Substitutions in a minibinder against a Dabb family protein

The target is a Dabb family protein from Microbacteriaceae.

Target sequence: MIVHNIAFKLAETDPRVRAEQTAEFARRIRDLGGKVPGLQSISVGTDVGRIADHYDLVLVSHHDSYEDLEAYQAHPLHVEVIEFGKTIVSARACVDYEVA

Starting binder sequence: MRRRFRRFMAGAITRIYEELGSMAALVAMLNQFASGGEVEEDVFNYFRNTFEEELRENGGEDLLSLSDDEFLLLMREYVHDLRNF

Structure prediction before any mutation:
């Protein structure tokens, strides 16, 4: 099993706009659940907002194999989420790890 | 340029997926772009020709002027972005 983890940092400096963008991005990510072959599960957590330099949200997804992760990433629905994400994200940190 | 490339390439990939009827086949071809190695000529041409169809149908004709090297560079960046989302 592969666990795919990405933390995102948004570019926006206005806290109200940034919170709105975070919520919309999280909604789009969560909407992938149950719709995409190769996506076993997906969750999104938004930062509690107490530390100024923290990233804004983290996506965690589970895939039965690395090939299933690749299929999920190429899927048109995921590509739509990427296109939205690219309009607001300034930094990403990604870790893929295997669990037995 | 990169934003517009991505939007038209997203449409092209959707079209390729629909034509193949196989996500495994699509992923295998995308992996050639991800590897940093050689891309088979027929795979390169399939993606480029489908991208150009997407441009002509959706008002992207200015991007028809991309050289093969420019297309390959942008395509490798595109696949890298897929793998980091």

All structures and binding outcomes here are computed predictions, and none comes from an experiment.

Problem: In what direction, if any, do the binder substitutions N to R at position 31, L to A at position 55 and Y to F at position 78 move binding?

Solution: Upward, by prediction, and this becomes the running best. Binder N31 only grazes target E70, whereas the longer, positive R31 forms a salt bridge with it, although binder R83 stops packing there. Binder position 55 makes no lasting contact, and F78 only brushes the target. The bridge is the likeliest cause, but it is not tested alone.

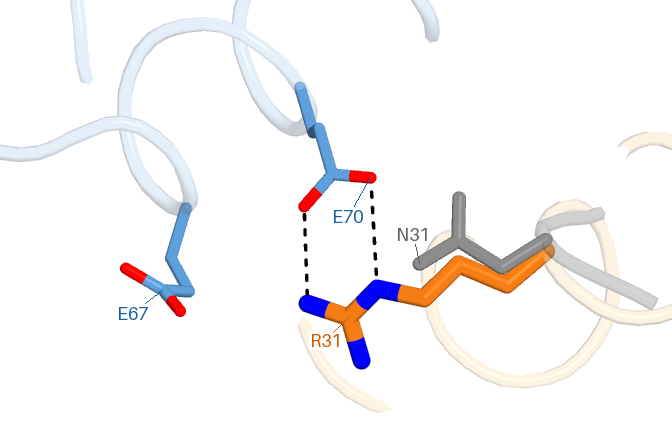
N to R at position 31 near target E67 and E70, with the old side chain gray, the new one orange and target residues blue. The close-ups each come from a single predicted structure, whose polar contacts are dashed; the discussion ignores those that don't recur across predictions.

Problem: M to Q at position 23, L to M at position 30, D to K at position 81 and L to M at position 82: keep or toss?

Solution: Toss; predicted binding is far worse, with no reliable placement of the binder. In the running best, binder D81 pairs with target K86 and R92. A lysine would plausibly repel both, though the other substitutions may contribute.

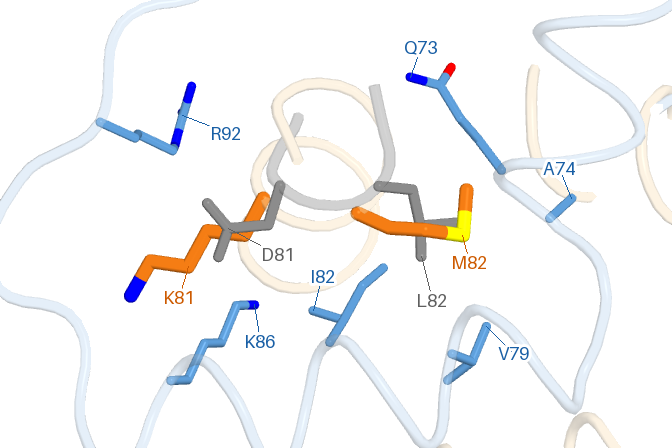
L to M at position 82 and D to K at position 81, with target V79, I82, K86 and R92.

Problem: How does binding shift if the binder takes on N to T at position 84 and F to V at position 85?

Solution: It is predicted to weaken greatly. Binder F85 lies against target F8, I82, G85, K86 and R92. Valine keeps the backbone hydrogen bonds to target H4 and H78 but packs only against F8 and I82. Since binder T84 still hydrogen-bonds to target R92, the missing ring is the likelier cause.

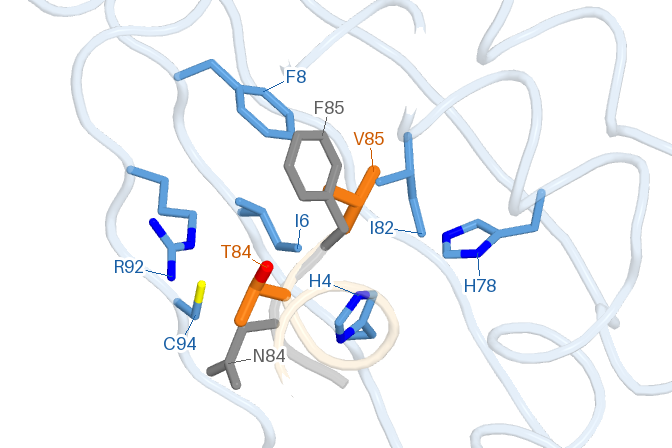
F to V at position 85 and N to T at position 84, with target H4, F8, H78, I82 and R92.

Problem: Suppose the binder receives M to E at position 23, V to E at position 27, L to A at position 82 and F to N at position 85. What happens to binding?

Solution: Predicted binding drops sharply, and no trustworthy complex emerges. Binder M23 and V27 normally cover target A71 and its neighbours, while F85 nestles against target F8 and I82. Removing so much nonpolar surface at once probably undermines both patches.

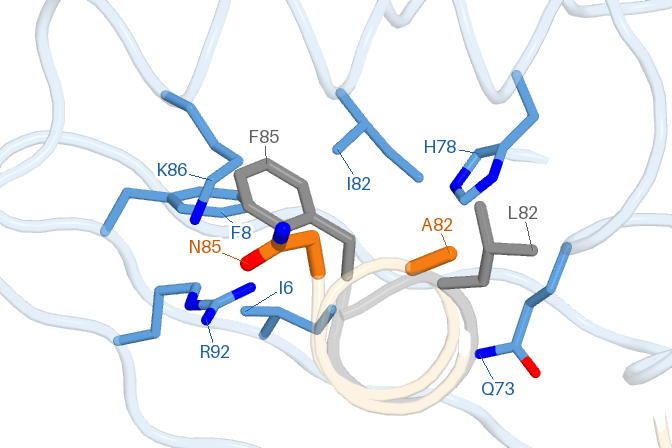
F to N at position 85 and L to A at position 82, overlaid on the earlier design's pose, with target F8, H78, I82 and R92.

Problem: Would Y to L at position 17, L to V at position 26, R to Y at position 83 and N to F at position 84 be a step backward or forward?

Solution: Backward; modelled binding worsens. Binder Y83 keeps the hydrogen bond from its backbone to target Q73 but cannot replace arginine's salt bridge with E70. Binder positions 14 and 17 lose their packing on target P76, and F85 its bond to target H4. New contacts from binder R3 and A10 apparently fail to compensate.

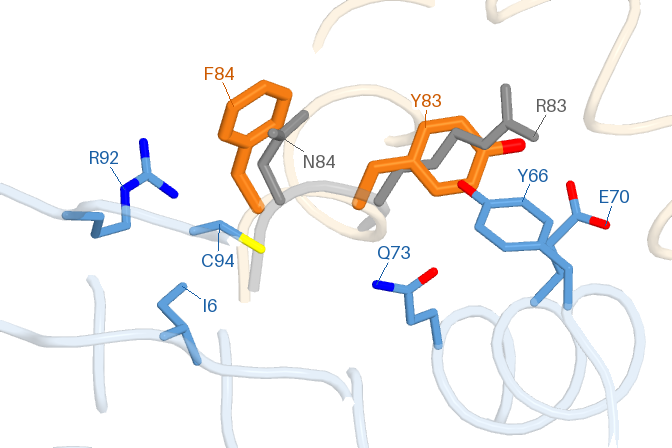
R to Y at position 83 and N to F at position 84, with target E70, Q73 and R92.

Problem: Does the binder bind better or worse after R to Q at position 6, M to Q at position 23, L to E at position 30 and L to A at position 82?

Solution: Worse, according to the prediction. Binder Q6 and Q23 gain hydrogen bonds to target K86 and the A71 backbone, respectively. However, the salt bridge from binder R6 to target E83 disappears, as do binder T14's packing on P76 and F85's bond to H78. These losses may outweigh the new bonds.

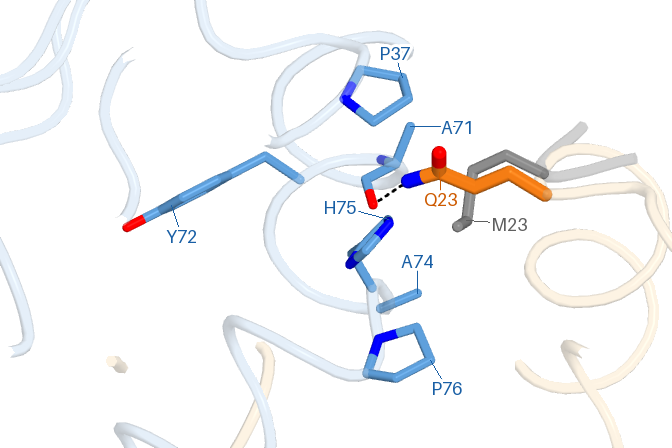
M to Q at position 23, with target A71, A74 and H75.

Problem: Which way, if any, do V to M at position 27 and L to H at position 82 move binding?

Solution: Steeply downward in the prediction, leaving the binder's placement uncertain. Binder V27 rests on target E70 and A71, and L82 sits near the nonpolar target V79 and I82. Methionine may crowd the first site, or polar histidine may suit the second poorly.

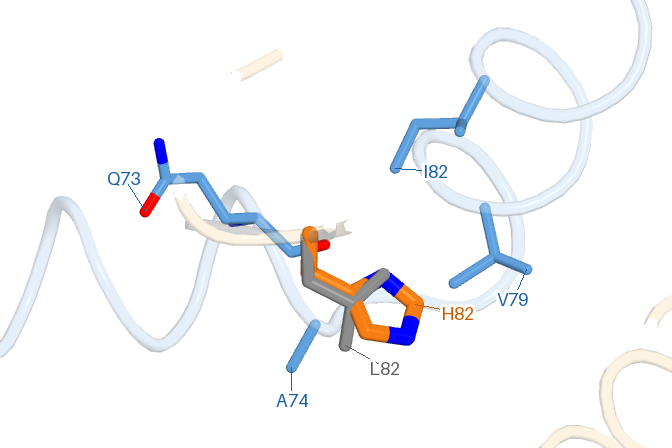
L to H at position 82, with target Q73, A74, V79 and I82.

Problem: M to A at position 23, L to M at position 30 and D to Q at position 81: keep or toss?

Solution: Toss; computed binding worsens. Neutral binder Q81 gives up the salt bridges to target K86 and R92, suggesting that the negative charge matters. Binder A23 also loses most of methionine's contact with target A71, A74 and H75, so the cause is not isolated.

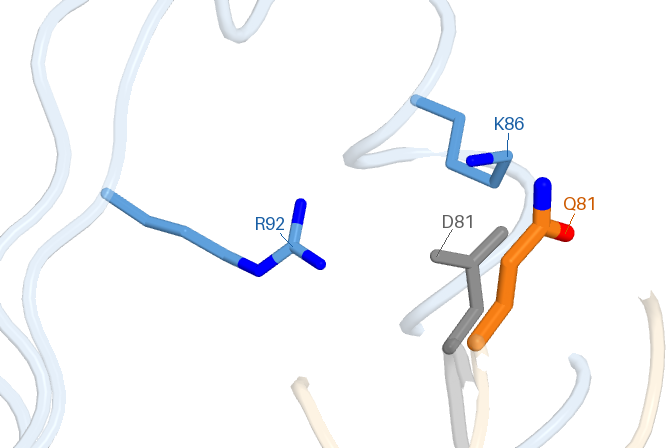
D to Q at position 81, with target K86 and R92.

Problem: How does binding shift with R to L at position 3, A to F at position 10, L to F at position 82 and F to Y at position 85?

Solution: It is expected to weaken severely, and no dependable bound structure results. Target residues already surround binder F85, so an added hydroxyl, together with a bulky ring at position 82, may overfill the site. There are no reliable contacts to confirm this.

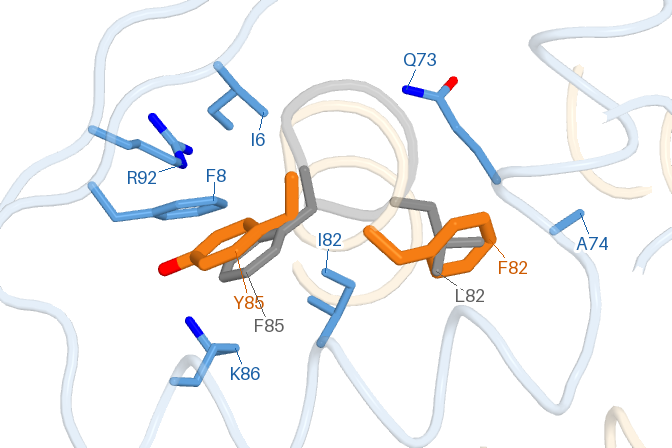
F to Y at position 85 and L to F at position 82, with target F8, Q73, I82 and R92.

Problem: Suppose the binder receives V to I at position 27, L to E at position 30, F to L at position 78 and L to M at position 82. What happens to binding?

Solution: Predicted binding falls a long way, with no convincing docked arrangement. Of these binder residues, only V27 sits firmly against the target beforehand, so the contacts explain little. One possibility is that glutamate at position 30 is unwelcome beside nonpolar target A74.

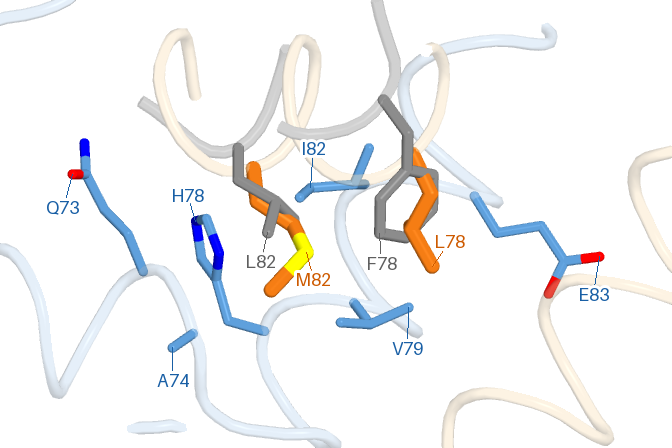
L to M at position 82 and F to L at position 78, with target V79, I82 and E83.

Problem: Would M to E at position 23 and N to D at position 84 be a step backward or forward?

Solution: More like standing still, by prediction, so the running best stays. Binder E23 lies against target P37 and A71, and D84 retains the backbone hydrogen bond to target R92. Binder Y17 and L26 pick up target H75 and A74, perhaps making up for the lost methionine.

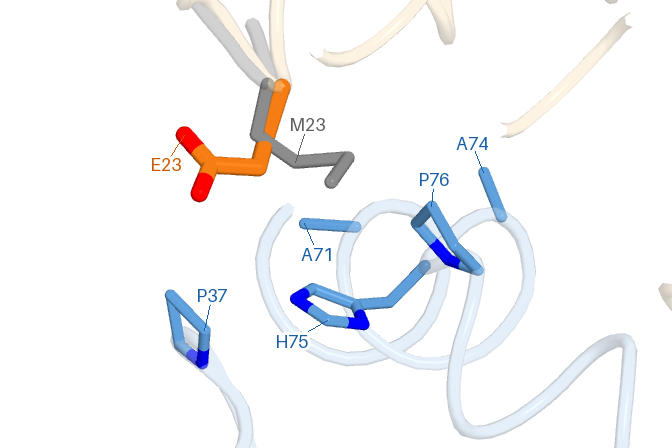
M to E at position 23, with target P37, A71, A74 and H75.

Problem: Does the binder bind better or worse after M to V at position 23, E to D at position 53, D to E at position 62 and L to I at position 66?

Solution: Better, in the prediction, and all four join the running best. The smaller binder V23 keeps target A71, which V27 lets go, while binder L26 settles onto target A74. The other substitutions have no lasting target contact, so repacking around position 23 is a plausible but unproven explanation.

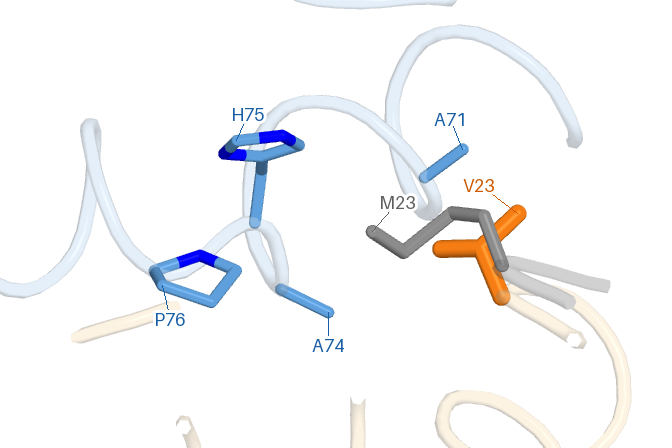
M to V at position 23, with target A71, A74 and H75.

Problem: In what direction, if any, do A to F at position 10 and L to F at position 26 move binding?

Solution: Predicted binding stays about level, and neither is carried forward. Binder F10 gains packing against target P76, V79 and E80, while F26 meets target A74 as leucine does. Extra contact alone seems not to ensure a gain.

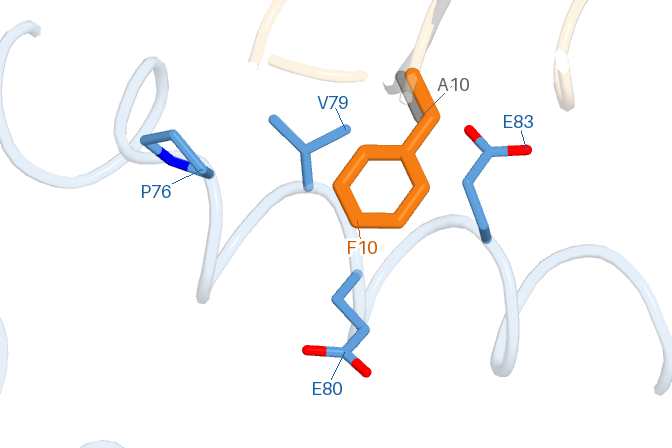
A to F at position 10, with target P76, V79 and E80.

Problem: V to A at position 23 and E to S at position 40: keep or toss?

Solution: Keep; modelled binding improves, giving a new running best. Binder A23 still rests on target A71, and loop position 40 has no stable target contact, so the contacts do not explain the gain. The result does suggest that alanine was not the main trouble when it came with binder M30 and Q81.

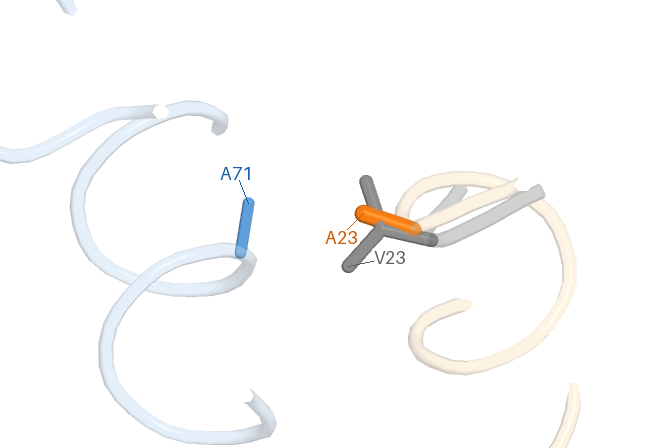
V to A at position 23, with target A71.

Problem: How does binding shift with R to E at position 3, R to N at position 31, F to Y at position 78 and D to E at position 81?

Solution: It is predicted to weaken. Binder E81 preserves the salt bridges to target K86 and R92, but N31 loses the one to target E70, which fits the reading of the first trial. Binder F85 also slips off target F25, a contact present in the running best, so several losses may contribute.

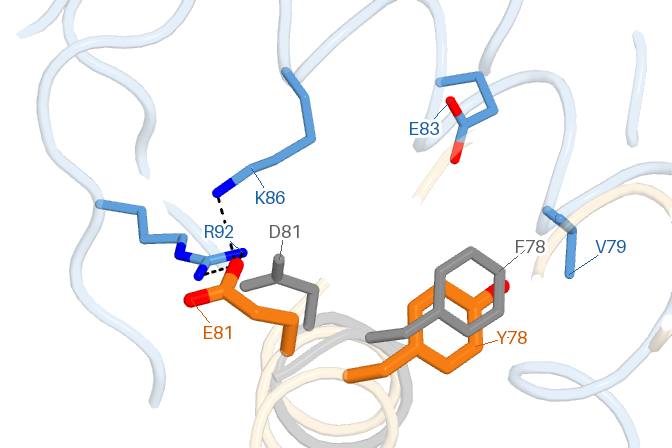
D to E at position 81 and F to Y at position 78, with target V79, K86 and R92.

Problem: Suppose the binder receives A to L at position 10, L to K at position 30 and D to M at position 81. What happens to binding?

Solution: Computed binding decreases greatly. Binder L10 gains packing around target P76, and K30 hydrogen-bonds to target Q73. Yet binder M81, though lying against target I82 and K86, forms neither of aspartate's salt bridges, and R83 loses its bridge to target E70. The added contacts seem a poor exchange for those charge pairs.

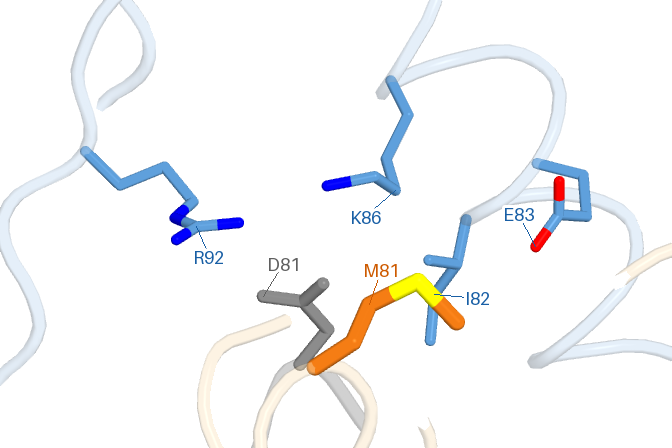
D to M at position 81, with target I82, K86 and R92.

Problem: Would F to E at position 78, L to K at position 82 and R to Q at position 83 be a step backward or forward?

Solution: A long step backward in predicted binding, with no credible complex. In the running best, binder L82 packs against target V79 and I82, and R83 pairs with target E70. Putting charges beside that nonpolar patch while removing a salt bridge probably costs on both counts.

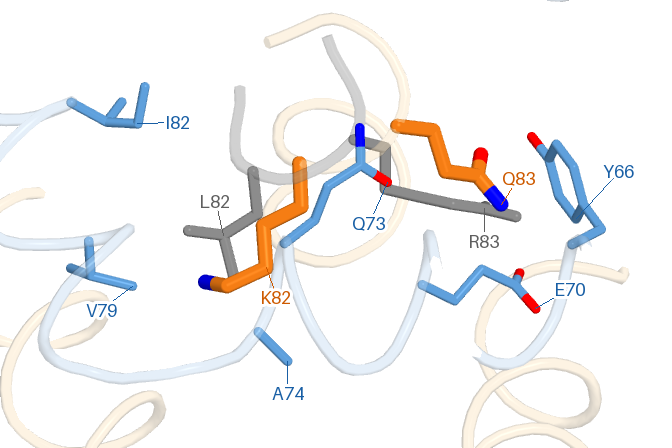
L to K at position 82 and R to Q at position 83, with target E70, V79 and I82.

Problem: Does the binder bind better or worse after R to S at position 31, F to I at position 78 and R to P at position 83?

Solution: Far worse, by prediction, and it cannot be placed with confidence. Both binder arginines that pair with target E70 are gone. Proline may also distort the binder helix whose backbone bonds to target Q73.

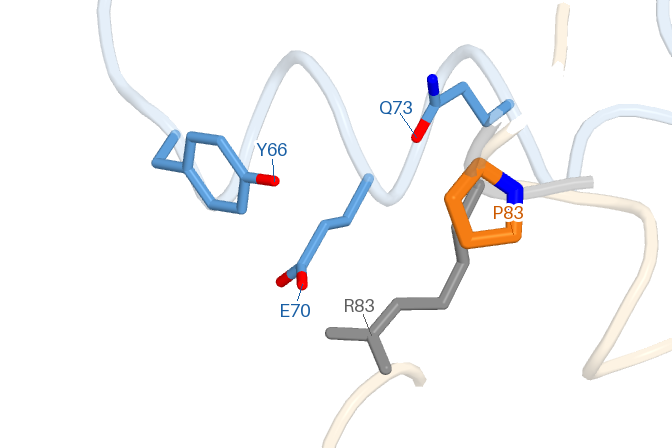
R to P at position 83, with target Y66, E70 and Q73.

The overall best design comes from the fourteenth trial and is predicted to bind far better than the start. It carries A23, R31, S40, D53, A55, E62, I66 and F78.

Final binder sequence: MRRRFRRFMAGAITRIYEELGSAAALVAMLRQFASGGEVSEDVFNYFRNTFEDEARENGGEELLSISDDEFLLLMREFVHDLRNF

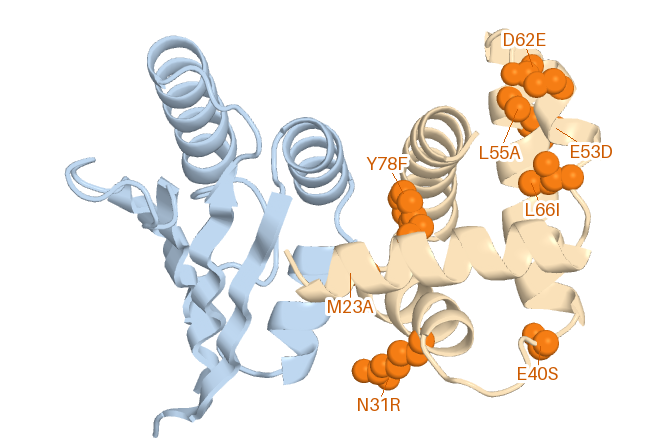
The final complex, with the target pale blue, the binder pale orange and side chains that differ from the start as orange spheres.

The predictions favor a terminal phenylalanine at binder position 85, its ring against target F8, F25 and I82 and its backbone bonded to target H4 and H78. They also favor matched charges: an acid at binder position 81 for target K86 and R92, arginines at 31 and 83 for target E70, and probably arginine at 6 for target E83.

Packing completes the modelled interface, with binder L82 on target V79 and I82, binder T14 and Y17 on target P76, and binder A23, L26 and V27 along target E70, A71 and A74. A small side chain suffices at position 23.

Designs fare worse in the predictions when they remove those charges or replace binder L30, L82 or F85, and extra bulk at position 10 brings no evident benefit. Because every trial combines substitutions, each single-position preference remains an inference.